An arginine reaches out from a helix of the bacterial ribosomal protein uL29, flanked by more arginines and a small alanine. This positively charged surface is the site for a nanobody binder.

The target sequence is: MTVKVLEIKDIDKKEIQQRLIEAEEELANLQFQLASHQLDNTAKVRIARRDVAKLRTVLHEIELGIRKPGTKTVPGTKEA

The starting nanobody is: QVKLEESGGGLVQAGGSLRLSCAASGSVSILALVGWFRQAPGKEREFVADIILVDGSTYYADSVKGRFTIYRDNYKNTVYLQMNSLKPEDTAVYYCNADNAYGDDEYWGQGTQVTVSS

Predicted complex (target, then binder):
Amino acid sequence: MTVKVLEIKDIDKKEIQQRLIEAEEELANLQFQLASHQLDNTAKVRIARRDVAKLRTVLHEIELGIRKPGTKTVPGTKEA
Amino acid sequence: QVKLEESGGGLVQAGGSLRLSCAASGSVSILALVGWFRQAPGKEREFVADIILVDGSTYYADSVKGRFTIYRDNYKNTVYLQMNSLKPEDTAVYYCNADNAYGDDEYWGQGTQVTVSS
């Protein structure tokens, strides 16, 4: 469901990029549903926007050299 | 470690404009998404608008689309909500909200009152 940024820190850049593609596709689909009045609950759009924002931020830091990418290809879990 | 301070609220006549500011201080580089919520007396807090800081992507609630504009300016640590064509139903306390890019934490300001008189 929600992408956990702490787990993103530990995975490699290609995995982050793939997750961003998937999150962006989900967001675009929800935004289309909203614009065509097929969706009446903005909470789903906001959750998707949170996921995209986190992934874009972490990827941007890697591209700037502020953050070193991880080496894992499998996401971990985050405690509640 | 992030502090959000809203400002710019006040009393305005219907049809008027206000610009709200949300100034962030502290560990501001951890923020990914900043937005505005509002709560009128006796109602639940509702989403107004948000902006993804890294790229400026915006999203608005239907009730404010076309009248409100959220943006980040050259200061990078301040997000604005330009509110035009204000209606009495826009009367509420407006809260700034920000999400931590590196965790599940979120931050809230103390709110700023907006009152739109007819």
């Amino acid at each position: 469901m929600t992408v956990k940024v702490l787990e993103i820190k530990d995975i490699d850049k290609k995995e982050i990029q793939q997750r961003l593609i998937e999150a962006e596709e989900e967001l675009a689909n929800l935004q289309f549903q909203l614009a065509s009045h097929q969706l009446d609950n903005t909470a789903k759009v906001r959750i998707a926007r949170r996921d995209v924002a986190k992934l874009r931020t972490v990827l941007h830091e890697i591209e700037l050299g502020i953050r070193k990418p991880g080496t894992k290809t499998v996401p971990g879990t985050k405690e509640a | 470690q992030v502090k959000l301070e809203e400002s710019g609220g006040g009393l305005v006549q219907a049809g008027g404009s206000l610009r709200l500011s949300c100034a962030a201080s502290g560990s501001v580089s951890i923020l990914a998404l900043v937005g505005w919520f509002r709560q009128a007396p006796g109602k639940e807090r509702e989403f107004v608008a948000d902006i993804i800081l890294v790229d400026g992507s915006t999203y608005y609630a239907d009730s404010v689309k076309g009248r409100f504009t959220i943006y980040r300016d050259n200061y990078k640590n301040t997000v604005y909500l330009q509110m035009n064509s204000l209606k009495p139903e826009d009367t509420a306390v407006y809260y700034c909200n920000a999400d931590n890019a590196y965790g599940d934490d979120e931050y809230w300001g103390q709110g700023t009152q907006v009152t739109v008189s007819s």

The structures and all effects on binding described here come from computational prediction, with nothing measured at the bench. Residues are numbered sequentially along each chain, without an antibody numbering scheme. Every replacement is made in the binder, and each trial is compared with the running best, initially the starting design.

In the binder's CDR2 loop, Asp50 forms a salt bridge with that central arginine, the target's Arg49. In CDR3, Tyr102 lies against the target's Val58, Glu61 and Arg67, hydrogen bonding to the latter two. What follows from Asp50 to Tyr with Tyr102 to Asn?

The variant ranks worse. The binder shifts position, Tyr50 touches Arg49 without pairing charges, and Asn102 finds no lasting contact. Either loss could be responsible.

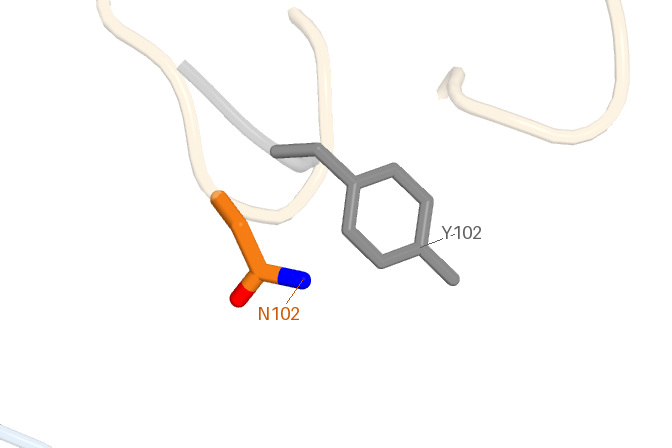
Tyr102 to Asn, with the old binder laid onto the new pose and no target residue near enough to draw; close-ups show old side chains in gray, new ones in orange and target residues in blue. The close-ups each come from a single predicted structure, whose polar contacts are dashed; only those that persist from model to model count as bonds in the text.

Leu33 in CDR1 and Asp99 in CDR3 both rest on the target's Arg50, with Asp99 also making a salt bridge. How do Leu33 to Met and Asp99 to Tyr fare?

This design is predicted to bind more tightly and becomes the running best. Met33 spans the target's Arg49, Arg50 and Ala53, while Tyr99 lies against Arg50. Broader packing may outweigh the loss of the salt bridge and of a hydrogen bond from the binder's Asn97 to the target's Arg46.

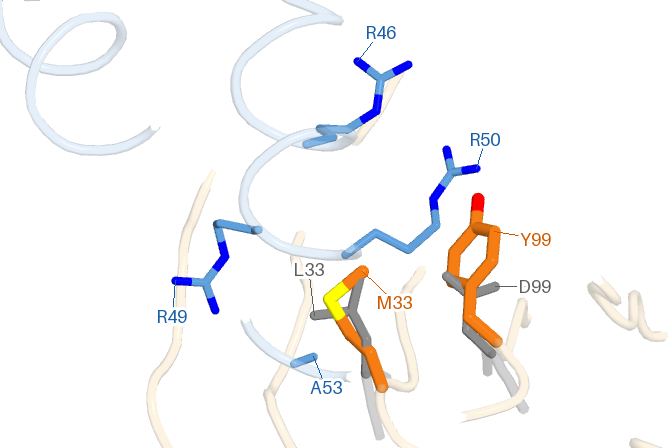
Leu33 to Met and Asp99 to Tyr beside the target's Arg46, Arg49, Arg50 and Ala53.

In CDR2, Ile52 sits against the target's Arg49 and Ala53, and Asp55 pairs with its Arg56. What about Ile52 to Asp and Asp55 to Trp?

Predicted binding is far weaker. Asp52 takes over the salt bridge to Arg56 but no longer packs against Arg49, and Trp55 simply leans on Arg56. Relocating the charge apparently fails to compensate for the original arrangement.

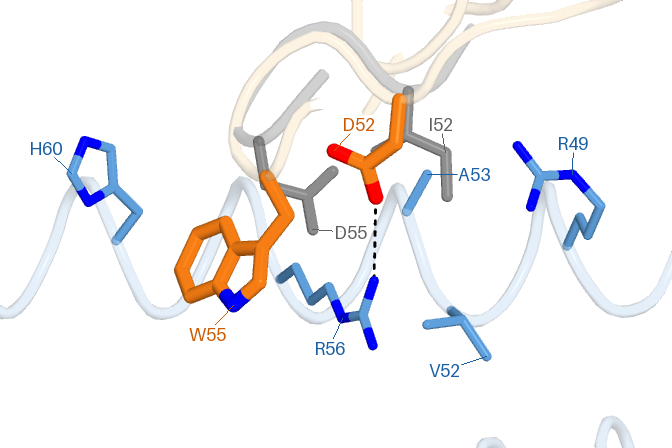
Ile52 to Asp and Asp55 to Trp near the target's Arg49, Ala53 and Arg56.

Ser57 in CDR2 hydrogen bonds to the target's Arg49 through both backbone and side chain. Asp104 in CDR3 touches the target's Lys4 and forms a salt bridge with its Lys54. Where do Ser57 to Tyr and Asp104 to Ser lead?

The design ranks much worse. Tyr57 settles against Arg56 and gives up the bonds to Arg49, while Ser104 only grazes Lys54. The ring may be too bulky to serve Arg49, though the missing charge could also matter.

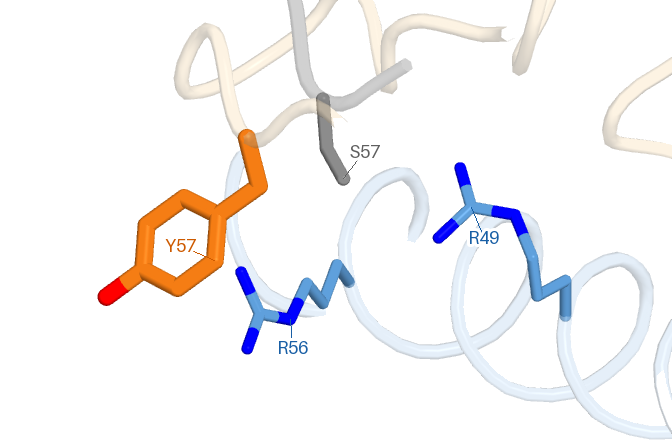
Ser57 to Tyr with the target's Arg49 and Arg56.

Ile52 covers the target's Arg49 and Ala53, whereas Asp105 in CDR3 has no consistent partner. What is the effect of Ile52 to Pro with Asp105 to Thr?

Predicted binding is essentially unchanged, and the running best stays. Pro52 lets go of Ala53 but remains against Arg49, which may be the more important contact. Thr105 stays clear of the target.

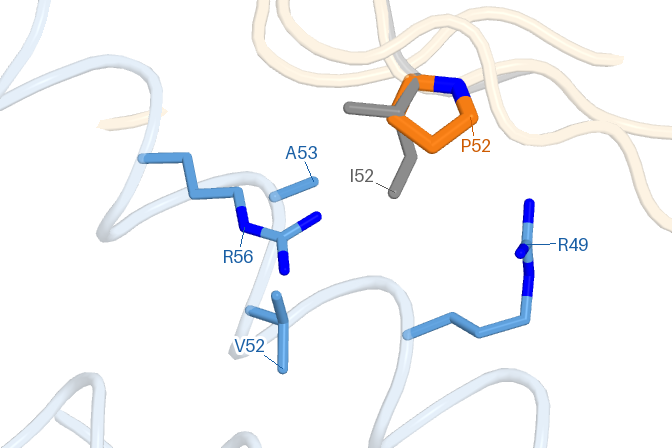
Ile52 to Pro near the target's Arg49, Val52, Ala53 and Arg56.

Near Ile52 and its contacts with Arg49 and Ala53, the binder's Val54 touches the target's Arg56, Thr57 and His60. How does the complex respond to Ile52 to Leu and Val54 to Ile?

The pair is predicted to destabilize it. Leu52 keeps the same partners, but Ile54 loses Thr57 and the binder's Met33 loses Ala53, although Tyr99 gains a hydrogen bond to the target's Lys54. Shape may matter here even among similar hydrophobic side chains.

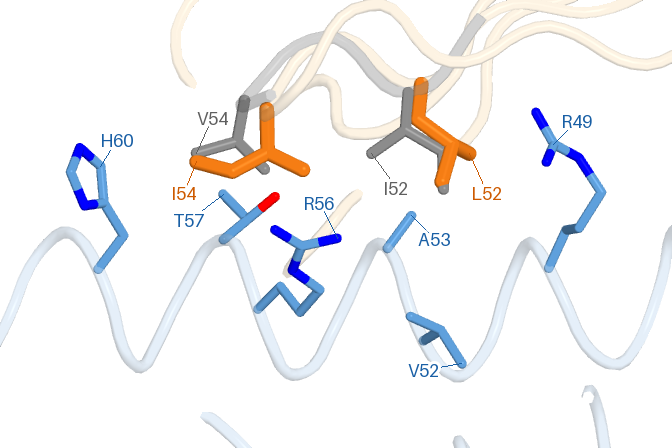
Ile52 to Leu and Val54 to Ile among the target's Arg49, Ala53, Arg56, Thr57 and His60.

Ile51 in CDR2 only brushes the target's Arg49, on which its neighbor Ile52 packs. What comes of Ile51 to Phe and Ile52 to Val?

The variant is predicted to bind much more weakly. Phe51 makes no stable contact, and the binder's Val52 reaches only Ala53. The binder also loses Ser57's hydrogen bonds to Arg49 and Tyr59's contact with the target's Val45, suggesting a disturbance across the loop.

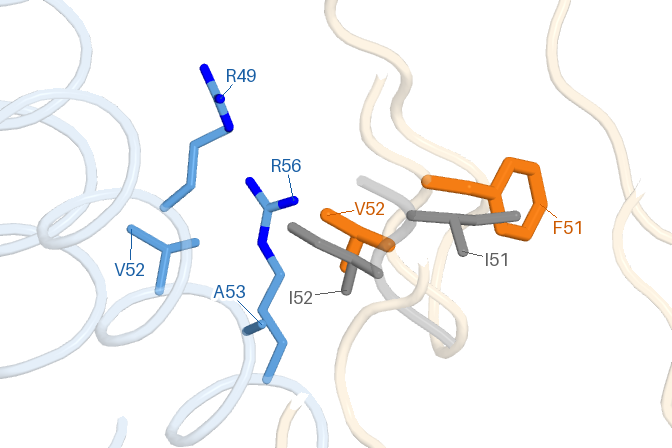
Ile51 to Phe and Ile52 to Val near the target's Arg49, Ala53 and Arg56.

Ser57 still hydrogen bonds to the target's Arg49, and Asp104 still meets its Lys4 and Lys54. What happens with Ser57 to Asp and Asp104 to Glu?

Predicted binding is stronger, and both replacements enter the running best. Asp57 preserves the backbone hydrogen bond and adds a salt bridge to Arg49, while Glu104 hardly reaches Lys54. A compact carboxylate beside the arginine is the likelier benefit, though it is not tested alone.

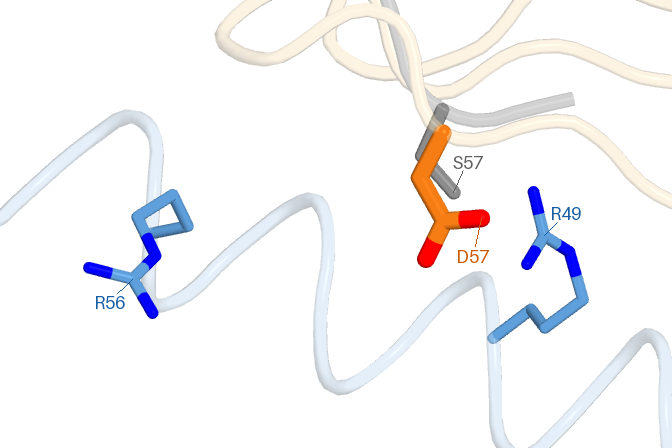
Ser57 to Asp with the target's Arg49 and Arg56.

Gly103 in CDR3 lightly touches the target's Lys54, and Ile52 remains against Arg49 and Ala53. How do Ile52 to Arg and Gly103 to Asp compare?

They rank far worse. Arg52 still contacts Ala53 but brings positive charge close to the target's Arg49 and Arg56, so repulsion is a plausible cause. Asp103 touches the target's Val5.

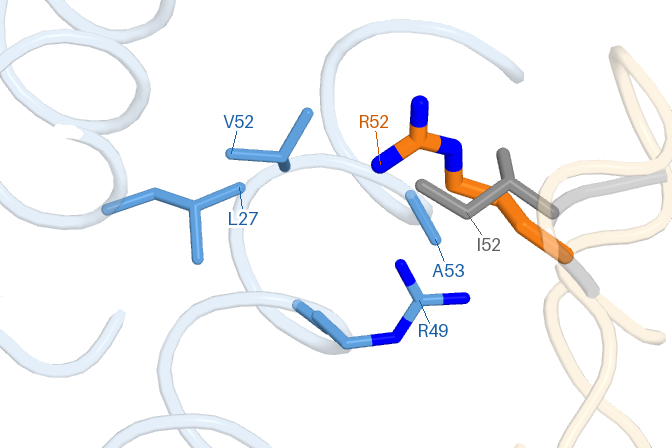
Ile52 to Arg near the target's Leu27, Arg49, Val52 and Ala53.

Asn100 and Glu104, both in CDR3, merely skim the target's Lys54. What do Asn100 to Ser and Glu104 to Asp do?

The ranking is about level, so neither is kept. Ser100 is just as peripheral, and Asp104 recovers the salt bridge with Lys54. That bridge seems to add little, perhaps because water competes for exposed charges.

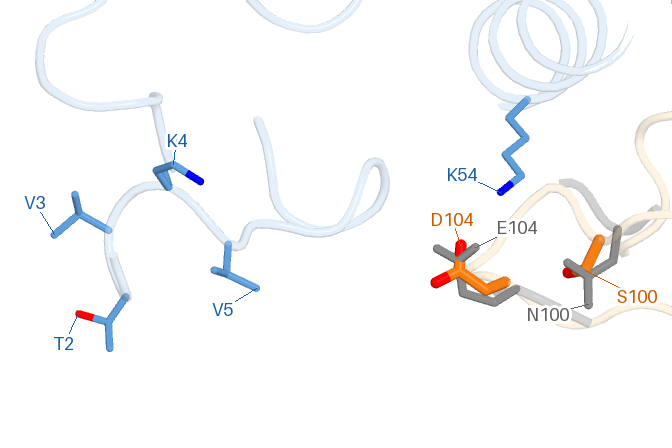
Asn100 to Ser and Glu104 to Asp near the target's Lys4, Val5 and Lys54.

Met33 lies across the target's Arg49, Arg50 and Ala53, while Glu104 is at the fringe of Lys54. What results from Met33 to Leu with Glu104 to Asp?

Predicted binding barely moves, leaving the running best in place. Leu33 retains Arg50 and Ala53, and Asp104 again pairs with Lys54. Unless these effects cancel, methionine is dispensable, hinting that Tyr99 supplied much of their earlier joint gain.

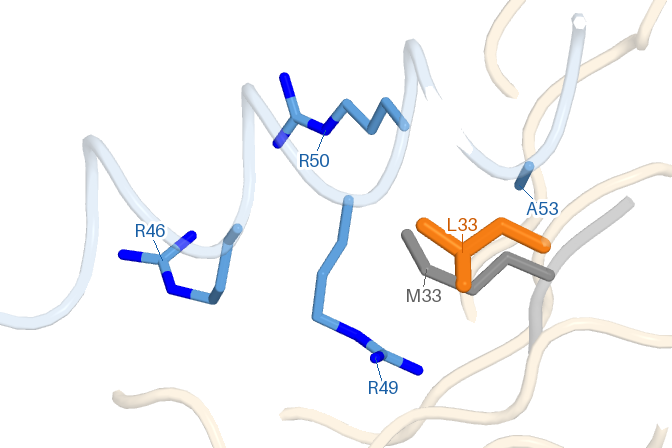
Met33 to Leu with the target's Arg46, Arg49, Arg50 and Ala53.

Ala32 in CDR1 nestles against the target's Ala53 and Lys54, and Asp50 holds its salt bridge to Arg49. What about Ala32 to Ile and Asp50 to Leu?

The design ranks far worse, and no reliable binding arrangement emerges, so new contacts cannot be assigned. Isoleucine might crowd the helix, and leucine cannot balance the arginine's charge.

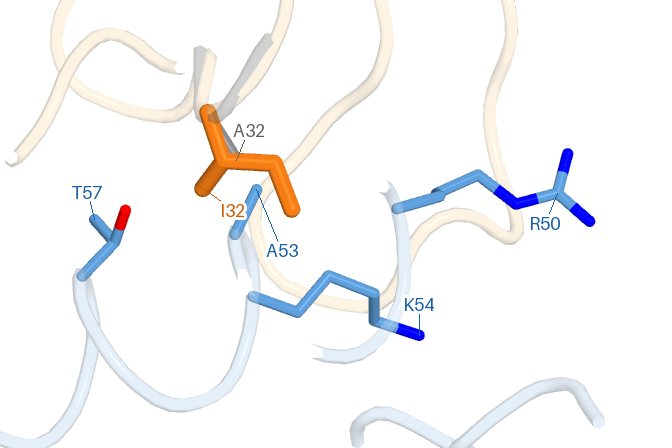
Ala32 to Ile, laid onto the earlier design's pose, near the target's Arg50, Ala53, Lys54 and Thr57.

In CDR2, Val54 contacts the target's Arg56 and His60, and Tyr59 covers its Val45 and Arg49. How do Val54 to Thr and Tyr59 to Val turn out?

The variant is predicted to bind more weakly. Thr54 trades its former partners for the target's Thr57, and Val59 keeps Arg49 but falls short of Val45. Reduced nonpolar coverage probably contributes.

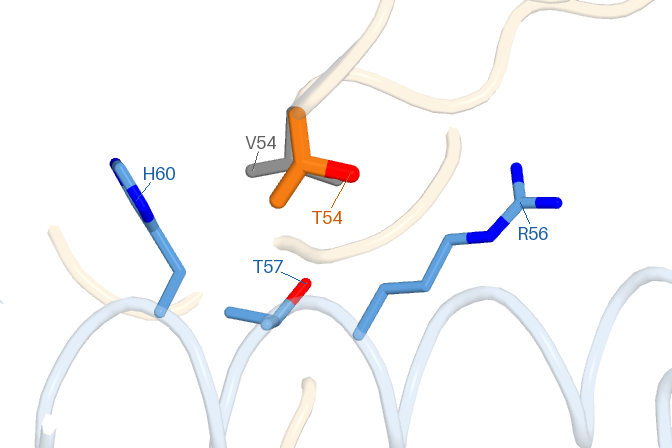
Val54 to Thr beside the target's Arg56, Thr57 and His60.

Ser29 in CDR1 has no regular contact, while Tyr102 packs by the target's Val58 and hydrogen bonds to its Glu61 and Arg67. What follows from Ser29 to Gly and Tyr102 to Leu?

Together they are predicted to stabilize the complex, and this becomes the running best. Leu102 gives up the hydrogen bonds and packs against the target's Ile8, Lys9 and Arg67. Isoleucine and the carbon chains of lysine and arginine plausibly suit a hydrophobic partner, which the earlier asparagine was not. Gly29 makes no contact but could affect loop shape.

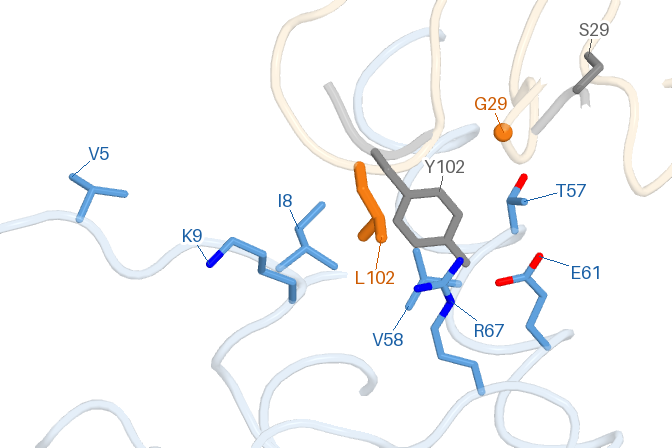
Ser29 to Gly and Tyr102 to Leu, with the target's Ile8, Lys9, Val58, Glu61 and Arg67.

Tyr99 now both packs against and hydrogen bonds to the target's Arg50, and Gly103's backbone hydrogen bonds to its Lys54. What is the effect of Tyr99 to His and Gly103 to Ala?

The variant ranks about the same and is not adopted. Both new residues keep those interactions. Another polar ring evidently serves at position 99, and the backbone bond tolerates an added methyl group.

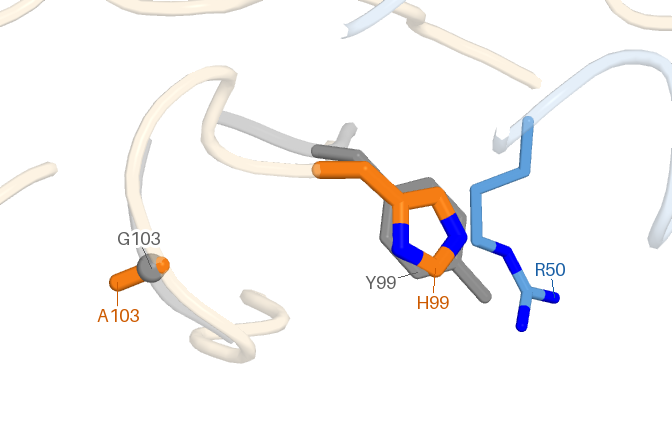
Tyr99 to His and Gly103 to Ala, with the target's Arg50.

Asp50 and Asp57 each form a salt bridge with the target's Arg49. Asp57 also binds it through the backbone and now pairs with Arg56. Where do Asp50 to Asn and Asp57 to Thr leave the design?

Predicted binding is much weaker, and the binder's placement is too uncertain to describe contacts. Similar size and polarity apparently cannot substitute for charge. Since earlier designs dock with neutral Ser57, losing Asp50 may be the larger problem.

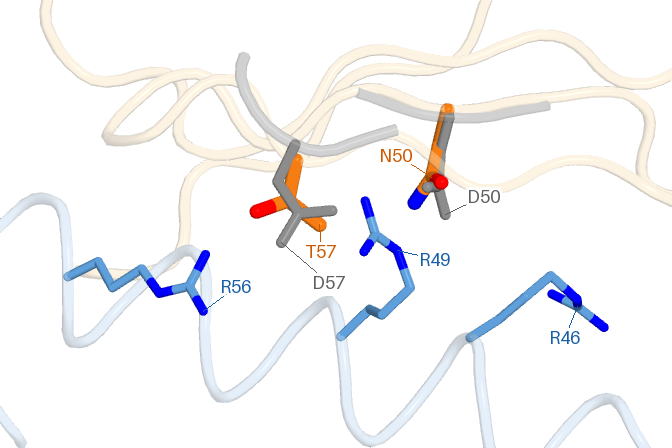
Asp50 to Asn and Asp57 to Thr, laid onto the earlier design's pose, near the target's Arg46, Arg49 and Arg56.

With Ile52 against the target's Arg49 and Ala53, and Asp55 paired with its Arg56, what comes of Ile52 to Phe and Asp55 to Asn?

The design ranks worse. Phe52 extends its reach to the target's Val52 and Arg56, but Asn55 scarcely meets Arg56, which also loses the binder's Val54 and its salt bridge with Asp57. The extra packing seems not to repay these losses.

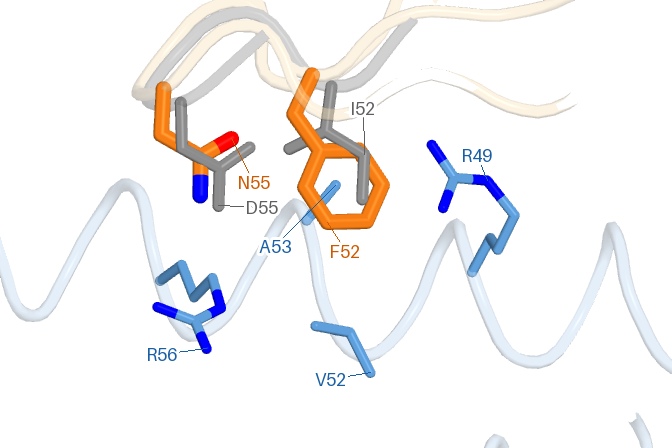
Ile52 to Phe and Asp55 to Asn among the target's Arg49, Val52, Ala53 and Arg56.

Ile30 in CDR1 rests on the target's Thr57 and Glu61, and Leu102 on its Ile8, Lys9 and Arg67. How do Ile30 to His and Leu102 to Pro fare?

Predicted binding is about equal, and the running best stands. His30 exchanges its packing for a hydrogen bond to Arg67, while Pro102 stays against Ile8 and Lys9. The binder's Ala101 also gains contact with the target's Lys54. Proline plausibly preserves the useful nonpolar contact.

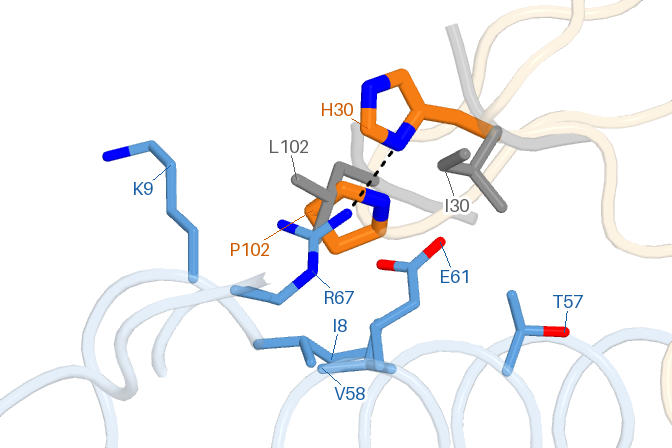
Ile30 to His and Leu102 to Pro, with the target's Ile8, Lys9, Thr57, Glu61 and Arg67.

The best design overall carries Ser29 to Gly, Leu33 to Met, Ser57 to Asp, Asp99 to Tyr, Tyr102 to Leu and Asp104 to Glu. It ranks far better than the start, and its interface is predicted with confidence.

Its sequence is: QVKLEESGGGLVQAGGSLRLSCAASGSVGILAMVGWFRQAPGKEREFVADIILVDGDTYYADSVKGRFTIYRDNYKNTVYLQMNSLKPEDTAVYYCNAYNALGEDEYWGQGTQVTVSS

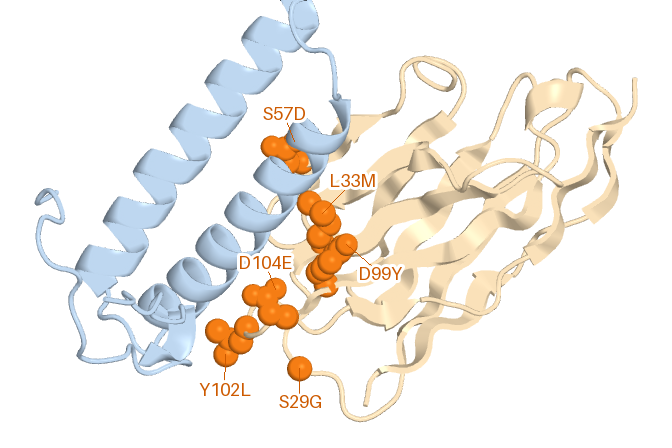
The whole final complex, with the target in pale blue, the binder in pale orange and side chains that differ from the start as orange spheres.

What does this target want from a binder? Although paired replacements leave individual contributions uncertain, the predictions favor acidic residues around its Arg49 and Arg56, supplied by the binder's Asp50, Asp55 and Asp57. Between them, position 52 appears to need a nonpolar side chain that stays against Arg49, with isoleucine or proline faring best. Val54 and Tyr59 extend the packing along the helix, while the framework's Phe37 and Phe47, never varied, cover the target's Arg46.

Not every positive charge calls for an acid. At the target's Arg50, the predictions favor tyrosine or histidine at binder position 99, alongside methionine or leucine at 33. Near the target's Ile8 and Lys9 they favor leucine or proline at 102, while either acid serves at 104. They argue against removing the CDR2 acids, placing either charge at 52 or a bulky ring at 57, and, more tentatively, enlarging Ala32 or Ile51.